Side-chain replacements in a nanobody against a Roseomonas sporulation related domain protein

The nanobody covered a largely nonpolar surface on the sporulation related domain protein of Roseomonas sp. TAS13, made of beta strands, their neighbouring loops and the edge of a helix. All structures and effects described here came from computer predictions of the complex, and none was measured.

Target sequence: MQLGALGSEEAAHTEWNRLKGRLGGLLADRRPMVVRFERPGMPTMWRLRTGGFSDAAAARSFCEAARAKGAPACAAIGG

Starting nanobody: QVQLQESGGGLVQAGGSLRLSCAASGNIGISFGDGWYRQAPGKEREFVAAILHLGTTYYADSVKGRFTISRDNAKNTVYLQMNSLKPEDTAVYYCASDLFRYWGQGTQVTVSS

Backbone model:
Amino acid sequence: MQLGALGSEEAAHTEWNRLKGRLGGLLADRRPMVVRFERPGMPTMWRLRTGGFSDAAAARSFCEAARAKGAPACAAIGG
Amino acid sequence: QVQLQESGGGLVQAGGSLRLSCAASGNIGISFGDGWYRQAPGKEREFVAAILHLGTTYYADSVKGRFTISRDNAKNTVYLQMNSLKPEDTAVYYCASDLFRYWGQGTQVTVSS
């Protein structure tokens, strides 16, 4: 699941900590995955992701629960 | 699918201003970032500006201080305010969702001297 896109690796970790406070147990035993990506004309950007979902239904349930707790920035990564 | 529609282009004299809009419709998931690119005749498409979902902005050096990107989350619309326009800004301007790989059809901006 993708939870954010940030301007620095540090900003991505800061956002993860903010989301941990907001989402509580939903993230308690999950790890942040901070992945760089680049586009022409832009500095390096950083995707904030988390994984460990058994299937697409589990990923959907995670994002539904995150939205219900007021964290609407949640999208499935791979179909 | 997500569909992007640009508006606000046109003909303007040098020194003038225009505001471009890009409205997203269709199966609109969360956008983690939107941007504007432009292409002048005979040139490659170039980056203009981008805004990430938490508000971080980027600008090409050629437009810094003159262009401002912003977003209205309630309307799923991204804006490009273009001030102090120059003939060199003449191009087709494309809205793009860099993280969702969708492109608008483009809107023509022509700056006359």

Numbering runs sequentially along each chain and follows no antibody scheme. Each variant carried one nanobody replacement and was compared with the working design, meaning the best one up to that point.

1. L52K put lysine in place of a CDR2 leucine that rested on L6, in the target's first strand. Predicted binding was greatly reduced. The model found no reliable docking arrangement, probably because a charged amine is costly to bury against a hydrocarbon side chain.

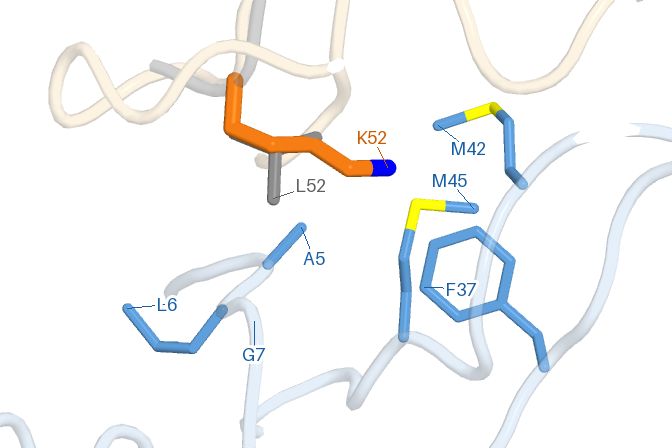
L52K laid onto the earlier design's pose, with the old side chain gray, the new one orange and target residues, including A5, L6 and M45, blue. In every panel, a dashed line is a polar contact in that particular model; the description keeps to bonds found in a majority of the models.

2. L99R replaced the CDR3 leucine that lay against target strand residues A5 and F37. The variant scored far below the working design. No trustworthy complex emerged. Arginine presumably suited this nonpolar patch poorly, and the target's nearby R47 may have repelled it.

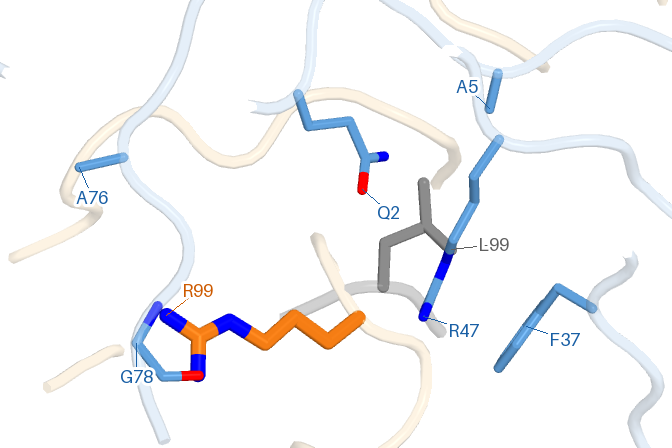
L99R with target residues A5, F37 and R47.

3. L52D placed a short, acidic side chain where leucine met the target's L6. It was predicted to be very harmful. The binding mode became uncertain, as with lysine, suggesting that the site tolerated neither sign of charge.

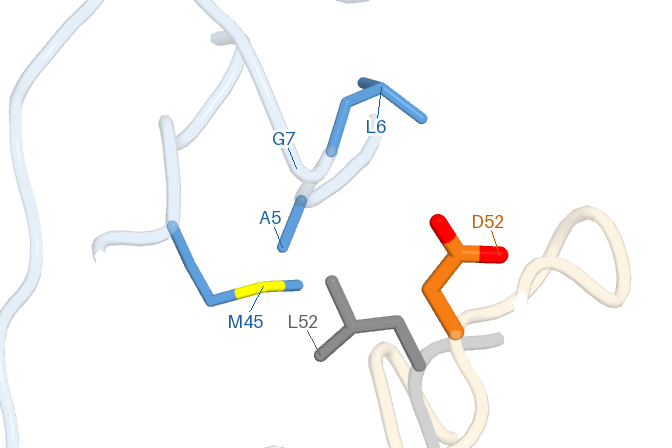
L52D beside the target's A5, L6, G7 and M45.

4. H53R changed a CDR2 histidine that sat on the target's G4 and A5 and hydrogen bonded to the A5 backbone. The modelled interface deteriorated sharply, leaving no dependable pose. Arginine can donate hydrogen bonds too, but its length and charge likely prevented the same close fit against the strand.

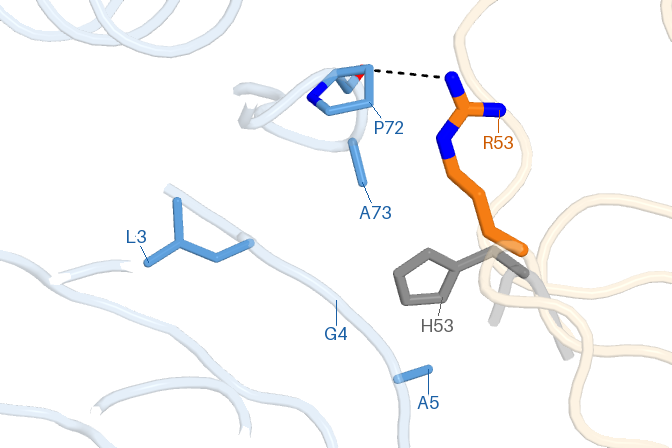
H53R near target residues G4, A5 and A73.

5. L52Q offered the target's L6 a neutral amide in place of leucine. This was computed to be strongly unfavorable. The nanobody again could not be placed with confidence, so polarity alone seemed enough to spoil this contact.

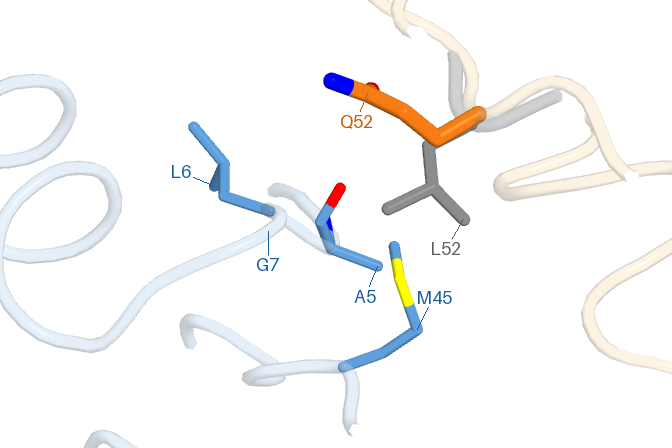
L52Q with the target's A5, L6, G7 and M45.

6. Y58F removed the hydroxyl from a CDR2 tyrosine that touched M42 and P43 in a target loop. The modelled interface improved, and Y58F entered the working design. The ring now lay on the target's P43 and M45. Elsewhere, nanobody F47, L99 and F100 picked up target P43, R47 and F37 respectively, while nanobody A50 lost target M42. Shedding a polar group may have let the surfaces settle together differently.

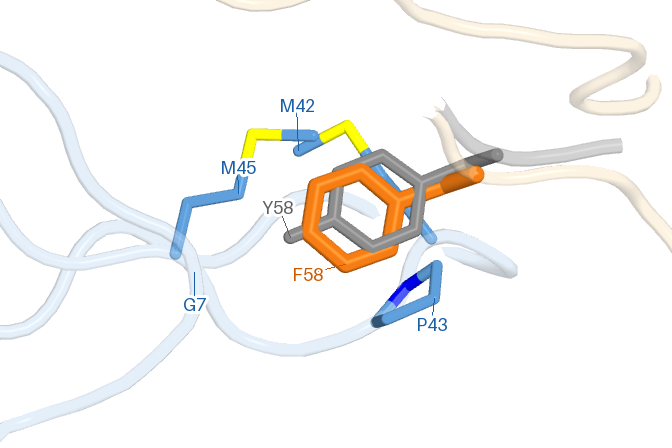
Y58F among target residues G7, M42, P43 and M45.

7. H53L exchanged the histidine on the target's G4 and A5 for leucine. Predicted binding was severely reduced, and no convincing complex formed in the model. Leucine has similar bulk but lacks both the flat ring and a side-chain partner for the A5 backbone, and either loss could have mattered.

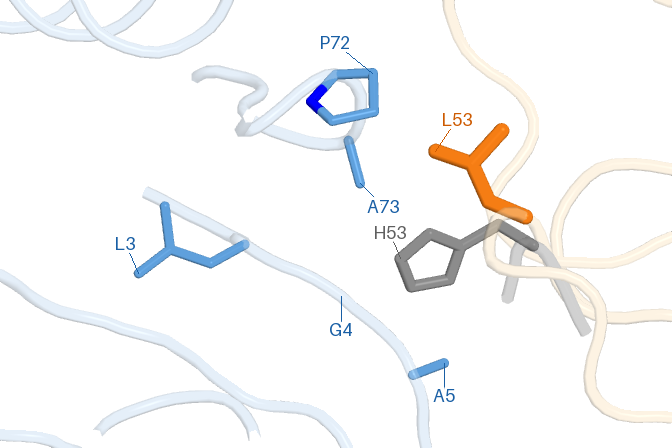
H53L next to the target's L3, G4 and A5.

8. F32Y added a hydroxyl to the CDR1 phenylalanine that spanned target strand residues Q2, L3 and G4 and loop residues A73 and A75. The change was predicted to be harmless but no real gain, and F32 stayed. Tyrosine hydrogen bonded to the backbone of the target's Q2, A73 and A75 and kept the old packing except at L3. The new bonds may only have repaid the cost of taking the hydroxyl out of water.

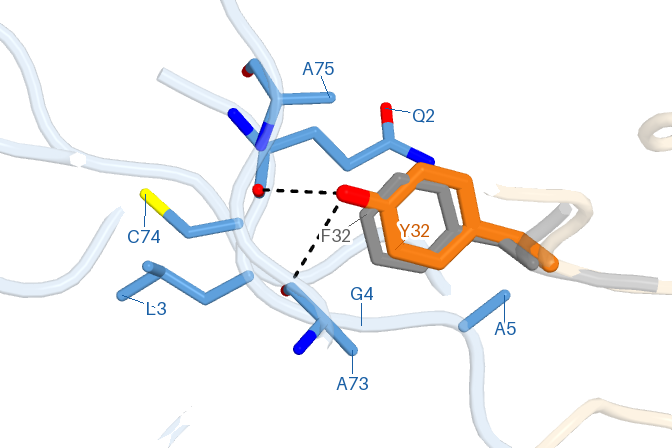
F32Y with target residues Q2, G4, A73 and A75.

9. F32M put a flexible chain in place of the same ring, between the target's Q2 to G4 stretch and its A73 and A75. It scored below the working design. Methionine kept those contacts except A75, and nanobody I30 gained target P72. A broad, rigid ring probably bridged strand and loop better.

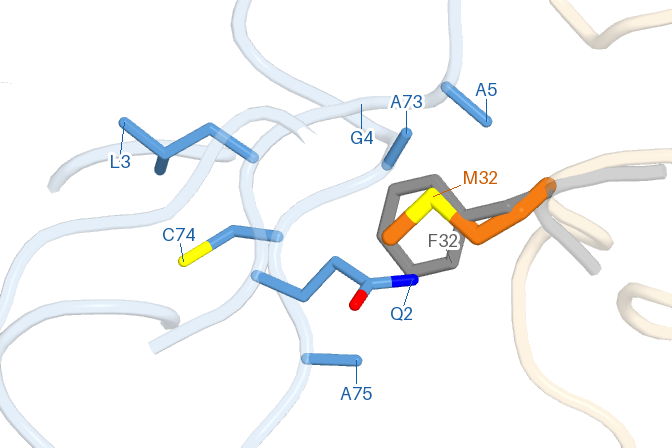
F32M with the target's Q2, L3, G4, A73 and A75.

10. L52F enlarged the leucine that by then touched both L6 and M45 of the target. Predicted binding was essentially unchanged, so L52 was retained. Phenylalanine reached the target's F37, M42 and M45, leaving L6 to nanobody L54. Nanobody T56 and F58 gained target M45 and M42 respectively, while nanobody F47 and L99 lost target P43 and A5. These gains and losses apparently cancelled out.

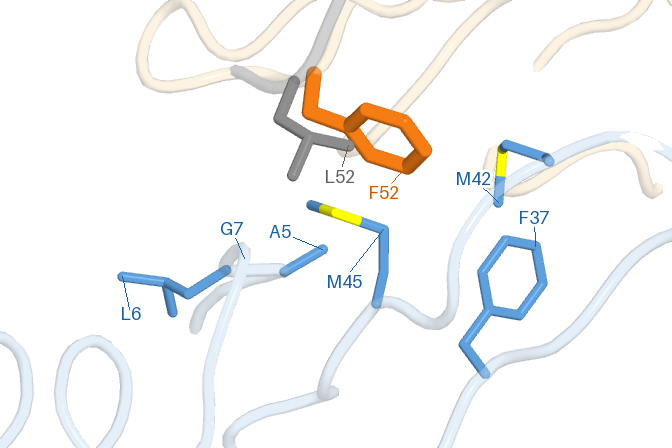
L52F amid target residues L6, F37, M42 and M45.

11. F58M swapped the ring on the target's P43 and M45 for methionine. It scored level with the working design and was not adopted. Methionine preserved both contacts and added target G7, which suggested that aromatic character was dispensable here.

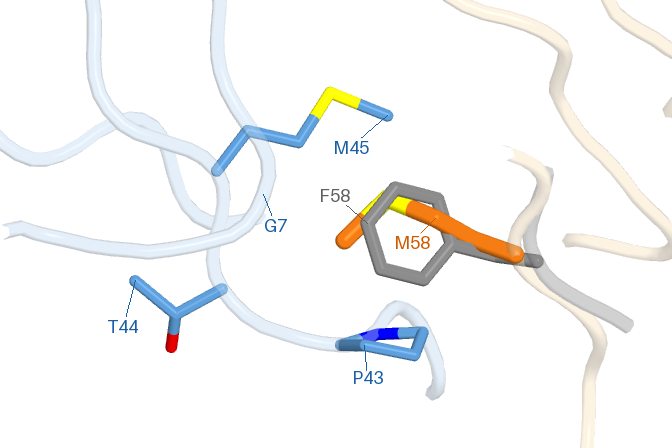
F58M alongside the target's G7, P43 and M45.

12. H53S shortened the residue that covered the target's G4 and bonded to its A5 backbone. This was computed to be highly unfavorable, with the docking left unresolved. Serine was probably too short to do either job. Together with arginine and leucine, it pointed to a need for histidine's combination of shape and hydrogen bonding.

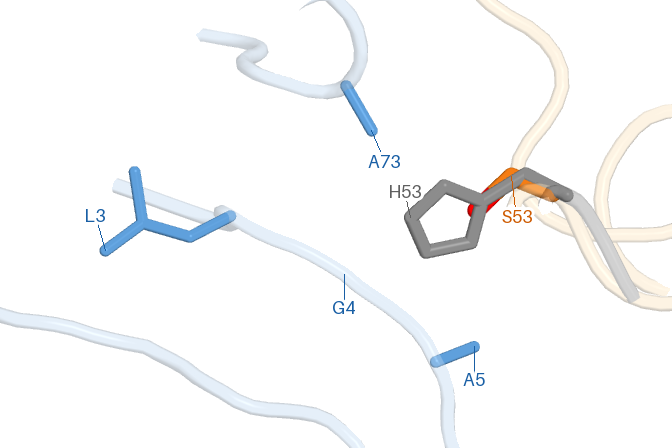
H53S near target residues G4 and A5.

13. I30V trimmed one carbon from a CDR1 isoleucine that touched the target's A73. The modelled interface was about as good as before, and I30 stayed. Valine still reached A73, so the extra carbon seemed to contribute little.

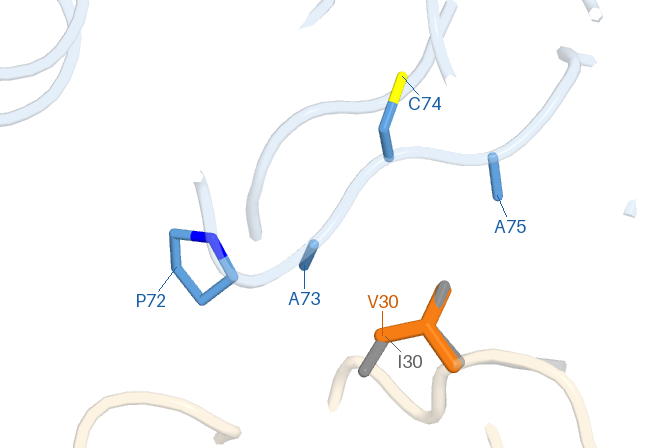
I30V by the target's P72, A73, C74 and A75.

14. F32R introduced arginine where phenylalanine lay across the target's Q2, L3, G4, A73 and A75. It was predicted to be very harmful. The model gave no credible placement. This shallow site had accepted a hydroxyl on a ring, but likely could not accommodate a long, charged chain.

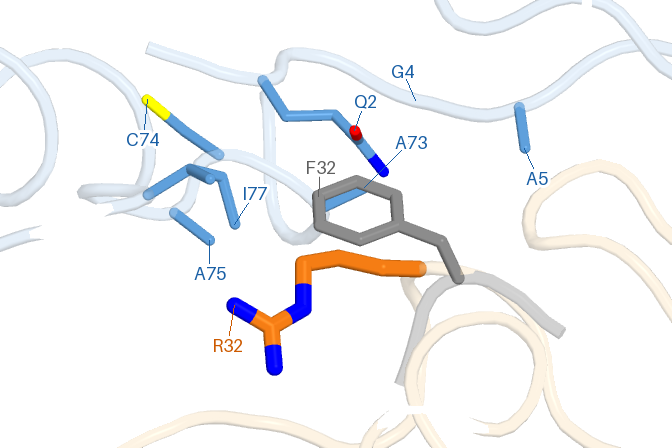
F32R with target residues Q2, G4, A73 and A75.

15. L54A cut back a CDR2 leucine that leaned on E15 in a target helix. The variant scored far below the working design. Alanine lost E15 and only grazed the target's L6. Leucine may have secured this edge by covering the hydrocarbon part of the glutamate, although that contact hardly explains so large a drop.

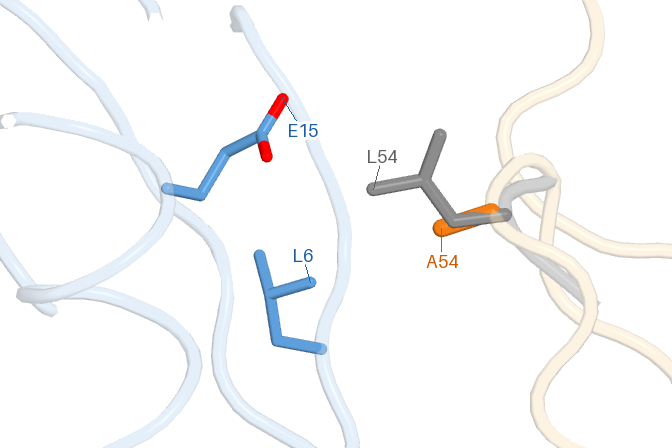
L54A with the target's L6 and E15.

16. A50I enlarged a CDR2 alanine that only brushed the target's M45. It was predicted to be helpful and joined Y58F in the working design. Isoleucine pressed against the target's M42 and M45, plausibly filling a nonpolar gap beside the methionines. Nanobody F58 gained target G7 and F100 gained target R39, while nanobody F47 and L99 lost target P43 and R47.

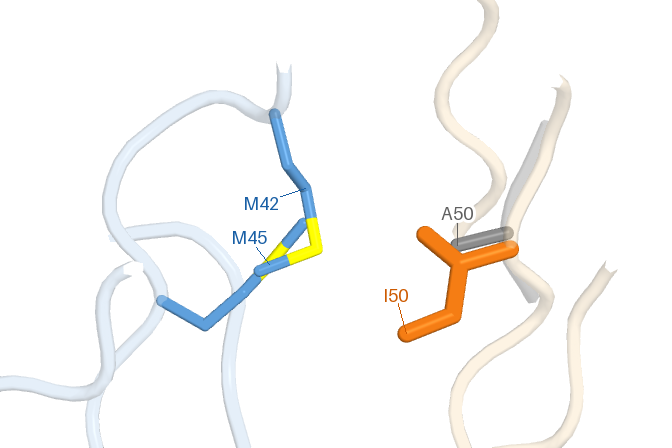
A50I with target residues M42 and M45.

17. L52W put tryptophan in place of the leucine now nestled against the target's A5, L6 and M45. The modelled interface deteriorated drastically, and no reliable pose remained. Since phenylalanine had been tolerated, the larger indole probably exceeded the available space, which the newly added I50 may also have narrowed.

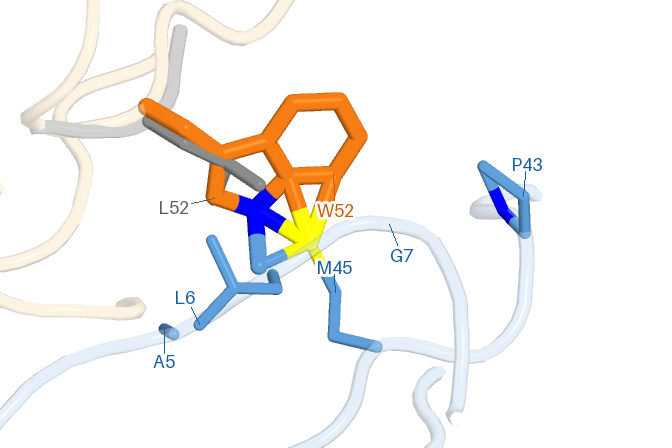
L52W among the target's A5, L6, P43 and M45.

18. F58A removed the ring that contacted the target's G7, P43 and M45. Predicted binding was improved, and the replacement was kept. Alanine touched only P43, so the contacts do not explain the gain. With I50 present, a smaller neighbour may have eased crowding, but alanine was never tried without I50.

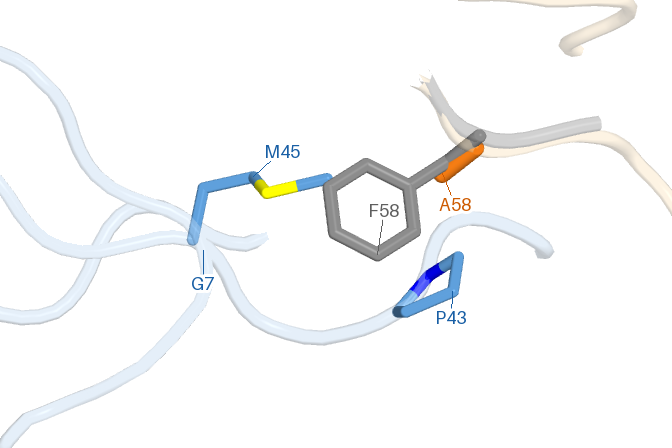
F58A beside target residues G7, P43 and M45.

The best design overall was the starting nanobody with A50I+Y58A, position 58 having passed through phenylalanine. It scored far above the start, and its interface was predicted with confidence.

Final nanobody: QVQLQESGGGLVQAGGSLRLSCAASGNIGISFGDGWYRQAPGKEREFVAIILHLGTTAYADSVKGRFTISRDNAKNTVYLQMNSLKPEDTAVYYCASDLFRYWGQGTQVTVSS

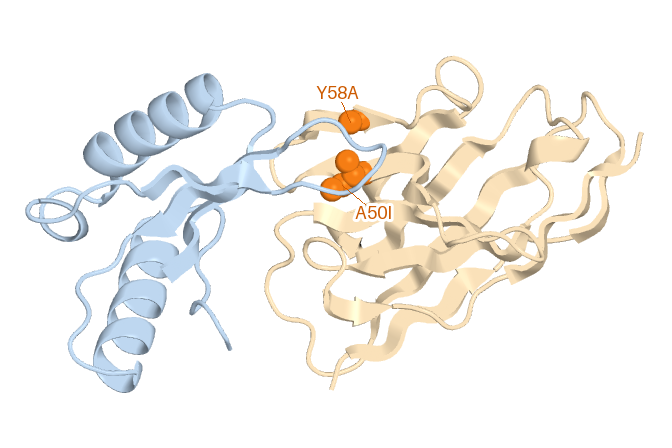
The final complex, with the target pale blue, the nanobody pale orange and the side chains changed by A50I+Y58A as orange spheres.

On this target, the predictions favored close, mostly nonpolar coverage of the first strand and the loops around it. Nanobody position 32 did best with an aromatic ring, phenylalanine or tyrosine, bridging the target's Q2 to G4 stretch and its A73 to A75 loop. Position 53 favored histidine, hydrogen bonded to the target's A5 backbone, over every alternative tried. Position 52 called for leucine or phenylalanine near the target's L6 and M45. Leucine was also preferred at 54, against target E15, and at 99, against target A5 and F37, though each faced only one alternative.

Around the target's M42, P43 and M45, the models favored a larger hydrophobic residue, isoleucine, at nanobody position 50, paired with a small one at 58. Position 30 accepted isoleucine or valine. Nanobody F47 and F100 also contacted the target's M42 loop in the final model but were never varied.

The predictions argued against arginine at 32, 53 or 99, charged or polar residues or tryptophan at 52, and shrinking 54 to alanine. Extra hydrogen bonds or contacts did not in themselves improve predicted binding.